Researcher: How does the starting nanobody sit on its target, the bacterial large ribosomal subunit protein bL21?

Target: MYAVIESGSKQYRVTEGDVIRVEKLPVEVGKKVELERVLMVADGDETKVGTPVLEGAQVSATVKEHGRGKKIIVYKHRKNYHKKQGHRQDYTSLQIDKISAG

Starting design: QWQLVESGGGLVQAGGSLRLSCTASGRISSDNTMGWYRQTAGNEREWVAYITDGGMTDYADSVKGRFTISRDNAKNTVYLQMNSLKPEDTAVYYCAAVEVGKLDMLRPSSWDSWGQGTPVTVSS

Modelled complex:
């Protein structure tokens, strides 16, 4: 069984036990998160698809860690110089605990 | 089943300070995230800061370095220390809380409970 969930502008295909990285959440390590925007659930030959959200579906996860991604260095070419910009994206790792099609 | 009550708002001169408090009453799990939002007339509520039950914090860019959020879990109270206040900080300040996290946590609809608001006016 797998589900497709939406967070911001990204979609994640998940199965129970998967770990995904999302934008940092204000939730302590070890606490639960409900993933409310479930777009579809596939279970064997049966697939349920939302329009766009599958209202009866539930996906729950547990926060495993918070961290910072690697700096993204952006070169900007302007008249006669190069400028490096450090850019970090904080993240939260979620372990998928349960998928319910509803 | 539980209420959030804000206090500490008022009128203050630019450059001044205020300390807002938000106390949860009724049944509330200590296992929650609390935060502050503010709203001016005709605009959407703006996120200001949050604090988790374990003390993890973050702030909107517009208030970083000037505002500090803290909490006393024994008193079910969260505080917002507001320093170096500017006229642009004039708003109604709302306390919010949520027990189970969601993916879009800074969206107002992701919070389970809201206070009635405490007005803050910063005069120039």
């Amino acid at each position: 069984m797998y589900a497709v969930i939406e967070s911001g502008s990204k979609q994640y295909r998940v199965t129970e036990g998967d770990v995904i990285r999302v934008e940092k959440l204000p939730v302590e390590v070890g606490k639960k998160v409900e993933l409310e925007r479930v777009l579809m659930v596939a279970d064997g030959d049966e697939t349920k698809v939302g329009t766009p959200v599958l209202e009866g579906a539930q996906v729950s996860a547990t926060v495993k860690e918070h961290g910072r991604g690697k700096k993204i260095i952006v070169y900007k070419h302007r008249k006669n110089y190069h400028k490096k910009q450090g850019h970090r994206q904080d993240y939260t790792s979620l372990q998928i605990d349960k998928i319910s099609a509803g | 089943q539980w209420q959030l009550v804000e206090s500490g708002g008022g009128l203050v001169q630019a450059g001044g300070s205020l300390r807002l408090s938000c106390t949860a009453s009724g049944r509330i799990s200590s296992d929650n995230t609390m935060g502050w939002y503010r709203q001016t007339a005709g605009n959407e509520r703006e996120w200001v800061a949050y604090i988790t039950d374990g003390g993890m914090t973050d702030y909107a860019d517009s208030v970083k370095g000037r505002f500090t959020i803290s909490r006393d879990n024994a008193k079910n109270t969260v505080y917002l220390q507001m320093n170096s206040l500017k006229p642009e900080d004039t708003a109604v300040y709302y306390c919010a809380a949520v027990e189970v996290g969601k993916l879009d946590m800074l969206r107002p609809s992701s919070w389970d409970s809201w206070g009635q608001g405490t007005p803050v006016t910063v005069s120039s």

Modeller: The binder's CDR2, helped by Thr33 of CDR1, rests against the target loop bearing Pro26 and Glu28. CDR3 runs along the target strand at Glu34 and Leu35, while binder Asp31 and Asp53 form salt bridges with target Lys31. Numbering is sequential along each chain. All structures and binding outcomes here are computed predictions, not measurements.

Researcher: What does Y50R/G54A do?

Modeller: It scores far below the start, which remains the incumbent. Binder Tyr50 lies against target Pro26, and the Gly54 backbone hydrogen-bonds to target Glu28. The variant has no reliable pose, and either change could be responsible.

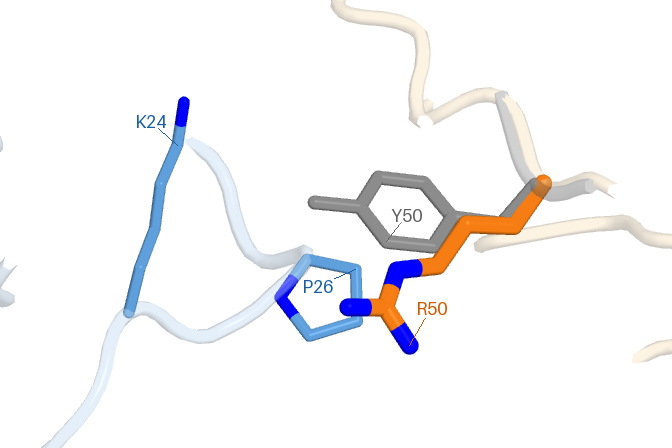
Y50R is overlaid on the earlier pose near target Lys24 and Pro26, with the old side chain gray, the new one orange and target residues blue. The close-ups each come from a single predicted structure, whose polar contacts are dashed; some don't hold up in repeat predictions, and the text doesn't count them.

Researcher: And M56E?

Modeller: It underperforms in silico. Binder Met56 touches target Lys24, Pro26 and His66. Glutamate's placement is uncertain, but a charged group probably replaces that nonpolar packing poorly.

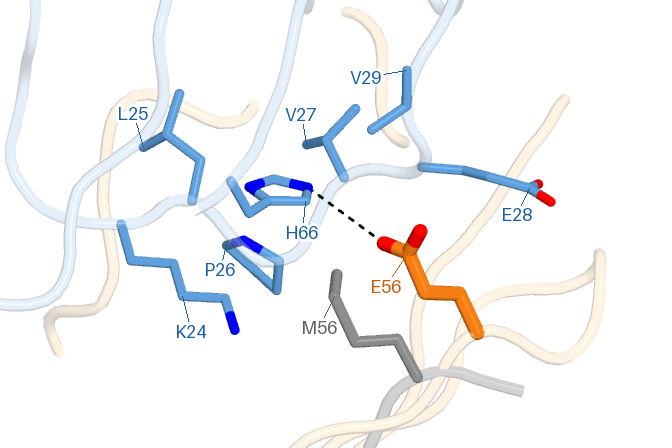
M56E is shown with target Lys24, Pro26, Glu28 and His66.

Researcher: What about G54R/K102Y?

Modeller: The pair scores below the incumbent. It alters both the CDR2 glycine bonded to target Glu28 and the CDR3 lysine resting on target Glu36. With no dependable pose, nothing shows arginine reaching the glutamate.

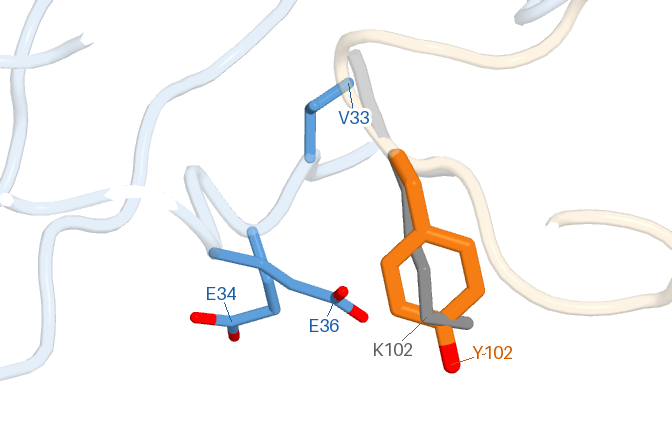
K102Y appears beside target Val33, Glu34 and Glu36.

Researcher: How does T33M fare?

Modeller: It underperforms heavily in silico. Binder Thr33 touches target Pro26 and hydrogen-bonds to its backbone. Methionine is longer and has no hydroxyl, so it may fit badly, though its contacts are unresolved.

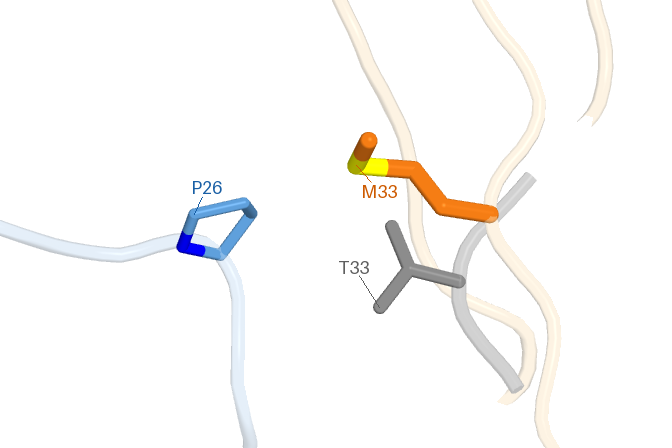
T33M is drawn with target Pro26.

Researcher: What happens with K102Y alone?

Modeller: This step scores below the incumbent. Tyrosine cannot be placed with confidence, but binder Lys102 plausibly suits the acidic stretch around target Glu34 and Glu36 better than a neutral ring does.

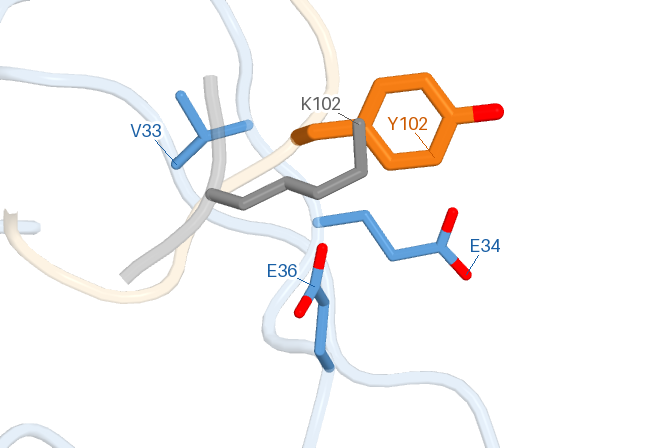
K102Y is shown near target Val33, Glu34 and Glu36.

Researcher: And G54E?

Modeller: It underperforms the incumbent in silico. The binder backbone here bonds to target Glu28, so an added side chain may crowd or strain the turn, and an acidic one may also be repelled. The new geometry is uncertain.

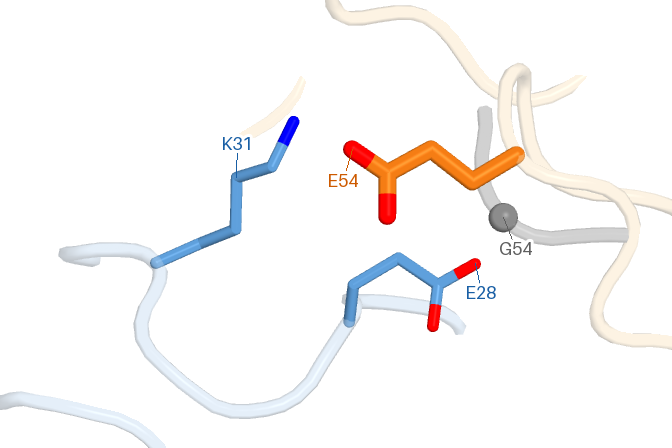
G54E appears with target Glu28 and Lys31.

Researcher: What comes of G54K/M56Q?

Modeller: It scores far below the incumbent, without a trustworthy pose. Neither charge has helped at binder position 54, which suggests that glycine's size or flexibility matters. However, glutamine also makes the contact with target Pro26 more polar, so the causes cannot be separated.

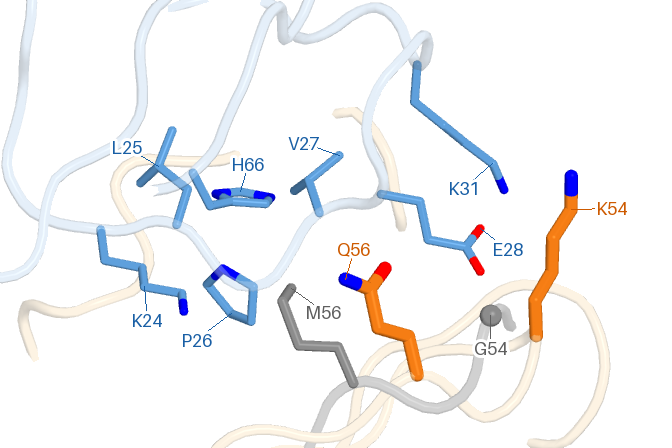
M56Q and G54K are shown with target Lys24, Pro26, Glu28, Lys31 and His66.

Researcher: How about E99K/G101P?

Modeller: It outperforms the start in silico and becomes the incumbent. Binder Pro101 keeps glycine's backbone hydrogen bond to target Glu34 and adds packing against Val27, perhaps stiffening CDR3 too. Binder position 99 has no lasting target contact before or after, though lysine may suit the acidic surface. Neither change can take sole credit.

Elsewhere, binder Thr52 shifts from target Pro26 to Val27, and binder Gly55 and Met56 gain contacts with target Glu28. The binder loses its Asp31 salt bridge and Thr33 hydrogen bond.

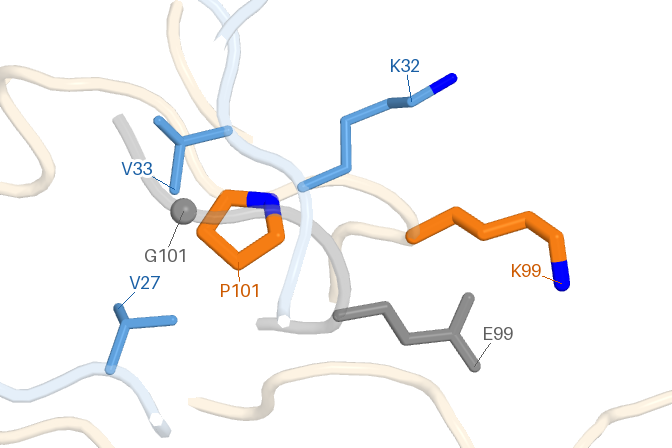
G101P and E99K appear with target Val27, Lys32 and Val33.

Researcher: With those carried forward, what does T52L/D53Q do?

Modeller: It scores far below the new incumbent. Binder Thr52 hydrogen-bonds to target Glu28, and binder Asp53 pairs with target Lys31 despite lying near the like-charged Glu28. The pose is unresolved, but losing the hydroxyl and salt bridge may outweigh any relief from repulsion.

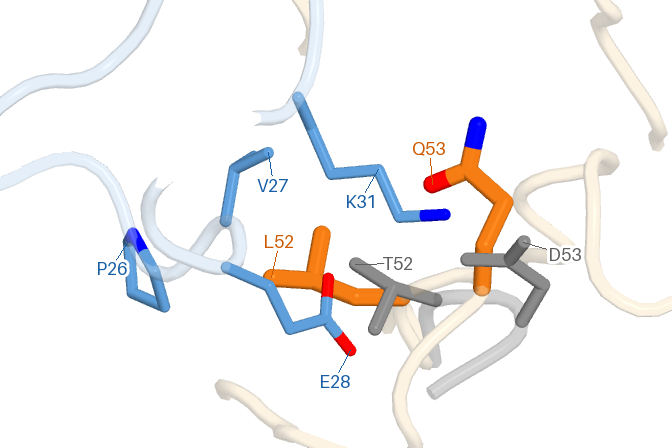
T52L and D53Q are overlaid on the earlier pose beside target Pro26, Val27, Glu28 and Lys31.

Researcher: And Y50S/P101L?

Modeller: That pair underperforms by a wide margin in silico. In the incumbent, Tyr50 both touches target Pro26 and bonds to its backbone, while binder Pro101 meets target Val27. Serine may be too short and leucine too flexible, but neither is reliably placed.

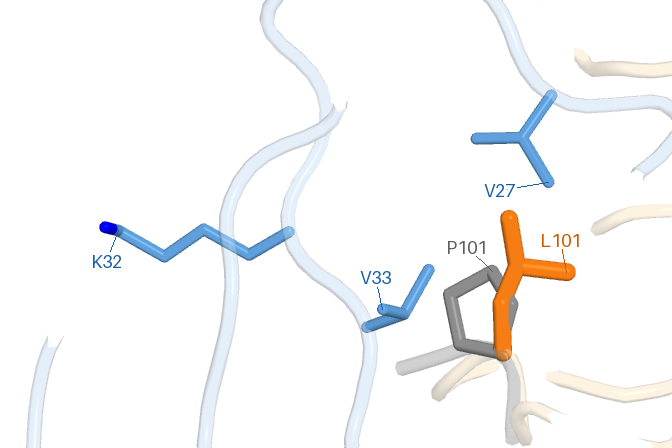
P101L is drawn with target Val27, Lys32 and Val33.

Researcher: What about L103H?

Modeller: It scores far below the incumbent. Binder Leu103 nestles against target Ser7 and Leu35, with backbone hydrogen bonds to Glu34 and Glu36. A polar ring probably disturbs that packing and strand pairing, although its own contacts are unknown.

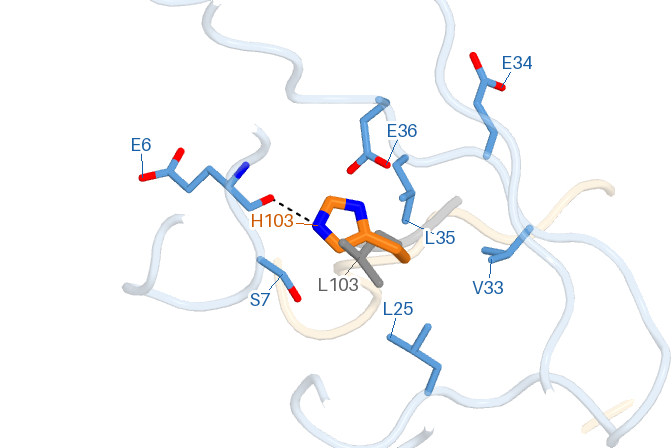
L103H appears among target Ser7, Glu34, Leu35 and Glu36.

Researcher: How does D104F/R107Y compare?

Modeller: In silico, it underperforms sharply. Binder Asp104 makes a backbone hydrogen bond to target Glu36, and binder Arg107 leans on target Arg37. Both are like-charge pairings, so removing the charges might seem helpful. Aromatic rings may fit poorly, but no clear pose settles the cause.

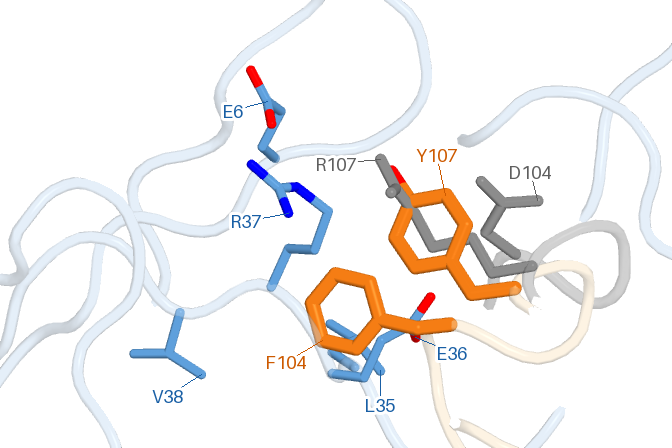
D104F and R107Y are overlaid on the earlier pose near target Leu35, Glu36 and Arg37.

Researcher: And M56N/T57Y?

Modeller: This step scores far below the incumbent and yields no firm pose. Binder Met56 spans target Pro26, Val27 and Glu28, whereas binder Thr57 only grazes Pro26. Short, polar asparagine likely sacrifices packing, consistent with the other Met56 replacements, though tyrosine's bulk may contribute.

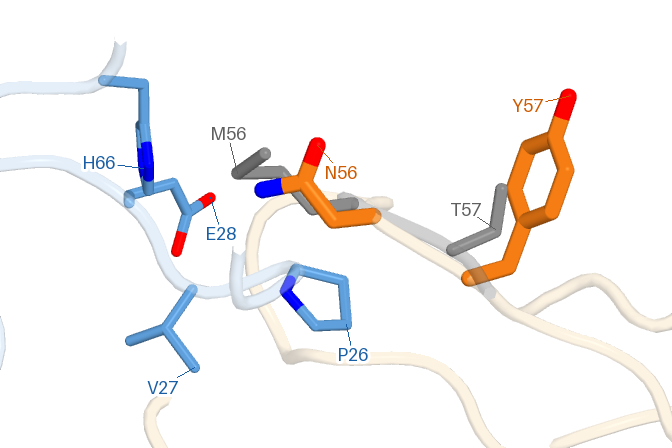
M56N and T57Y are shown with target Pro26, Val27, Glu28 and His66.

Researcher: What does L106R do?

Modeller: It scores far above the incumbent and takes its place. Neither leucine nor arginine at this CDR3 position touches the target consistently, so contacts do not explain the gain. Added positive charge or a changed loop shape might, but both are conjecture.

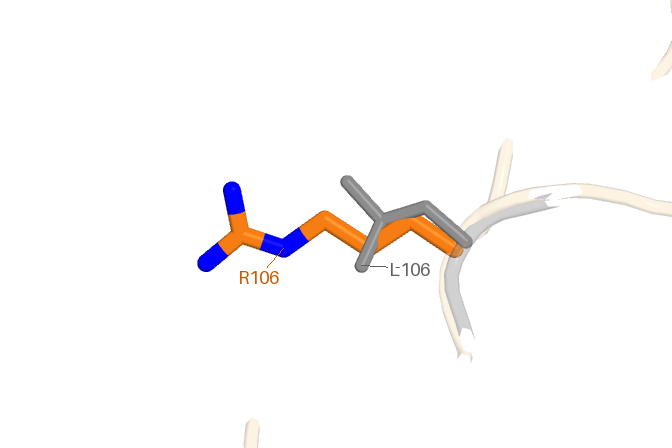
L106R is shown with no target residue close enough to draw.

Researcher: Keeping that change, what about T52Y?

Modeller: It underperforms greatly in silico. Tyrosine touches target Pro26 as well as Val27, but loses threonine's hydrogen bond to Glu28. Binder Gly54 and Gly55 also lose their bonds to that glutamate, and binder Tyr50 its bond to target Pro26. The larger ring seems to displace the network.

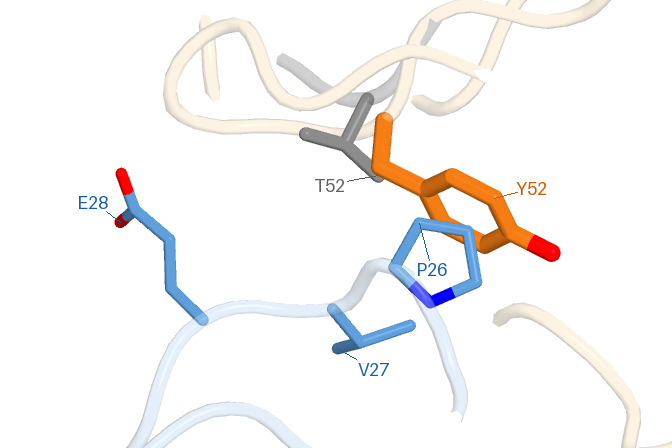
T52Y appears beside target Pro26, Val27 and Glu28.

Researcher: And S110R?

Modeller: It scores far below the incumbent. Binder Ser110, in CDR3, only brushes target Glu36, whereas arginine lies against it and forms a salt bridge. The like-charge approach of binder Arg107 to target Arg37 also disappears. These contacts look favorable and leave the loss unexplained.

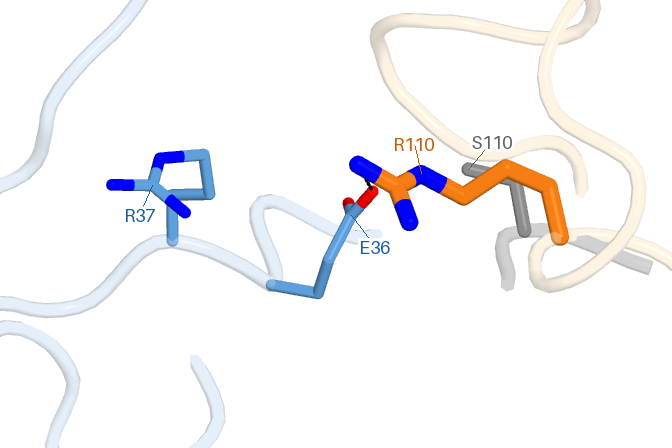
S110R is drawn with target Glu36 and Arg37.

Researcher: Which design is best overall?

Modeller: The one carrying E99K/G101P/L106R, which scores far above the start. Its predicted interface is moderately confident.

Final design: QWQLVESGGGLVQAGGSLRLSCTASGRISSDNTMGWYRQTAGNEREWVAYITDGGMTDYADSVKGRFTISRDNAKNTVYLQMNSLKPEDTAVYYCAAVKVPKLDMRRPSSWDSWGQGTPVTVSS

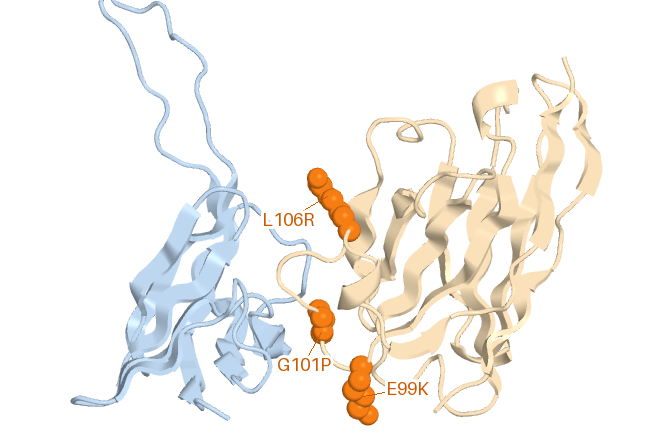
The final complex shows the target in pale blue, the binder in pale orange and the E99K/G101P/L106R side chains as orange spheres.

Researcher: What does this target want from a binder?

Modeller: The predictions favor two contact patches. In CDR2, aromatic Tyr50 and nonpolar Met56 cover the target loop around Pro26. Small binder residues, Thr52, Gly54 and Gly55, hydrogen-bond to target Glu28, while acidic Asp53 pairs with target Lys31.

In CDR3, the backbone of Pro101, Leu103 and Asp104 bonds to target Glu34 and Glu36. Nonpolar binder Val100, Pro101 and Leu103 supply packing, and binder Lys102 forms a salt bridge with target Glu34. Away from direct contact, the predictions favor binder Arg106, and Lys99 at least in combination with Pro101.

They disfavor bulk at binder positions 52 and 54, and at 33 in the starting design, along with polar replacements at 56 or 103 and tyrosine at 102. Positive charge appears useful only in particular places: arginine at 110 makes a modelled salt bridge and still scores far below serine.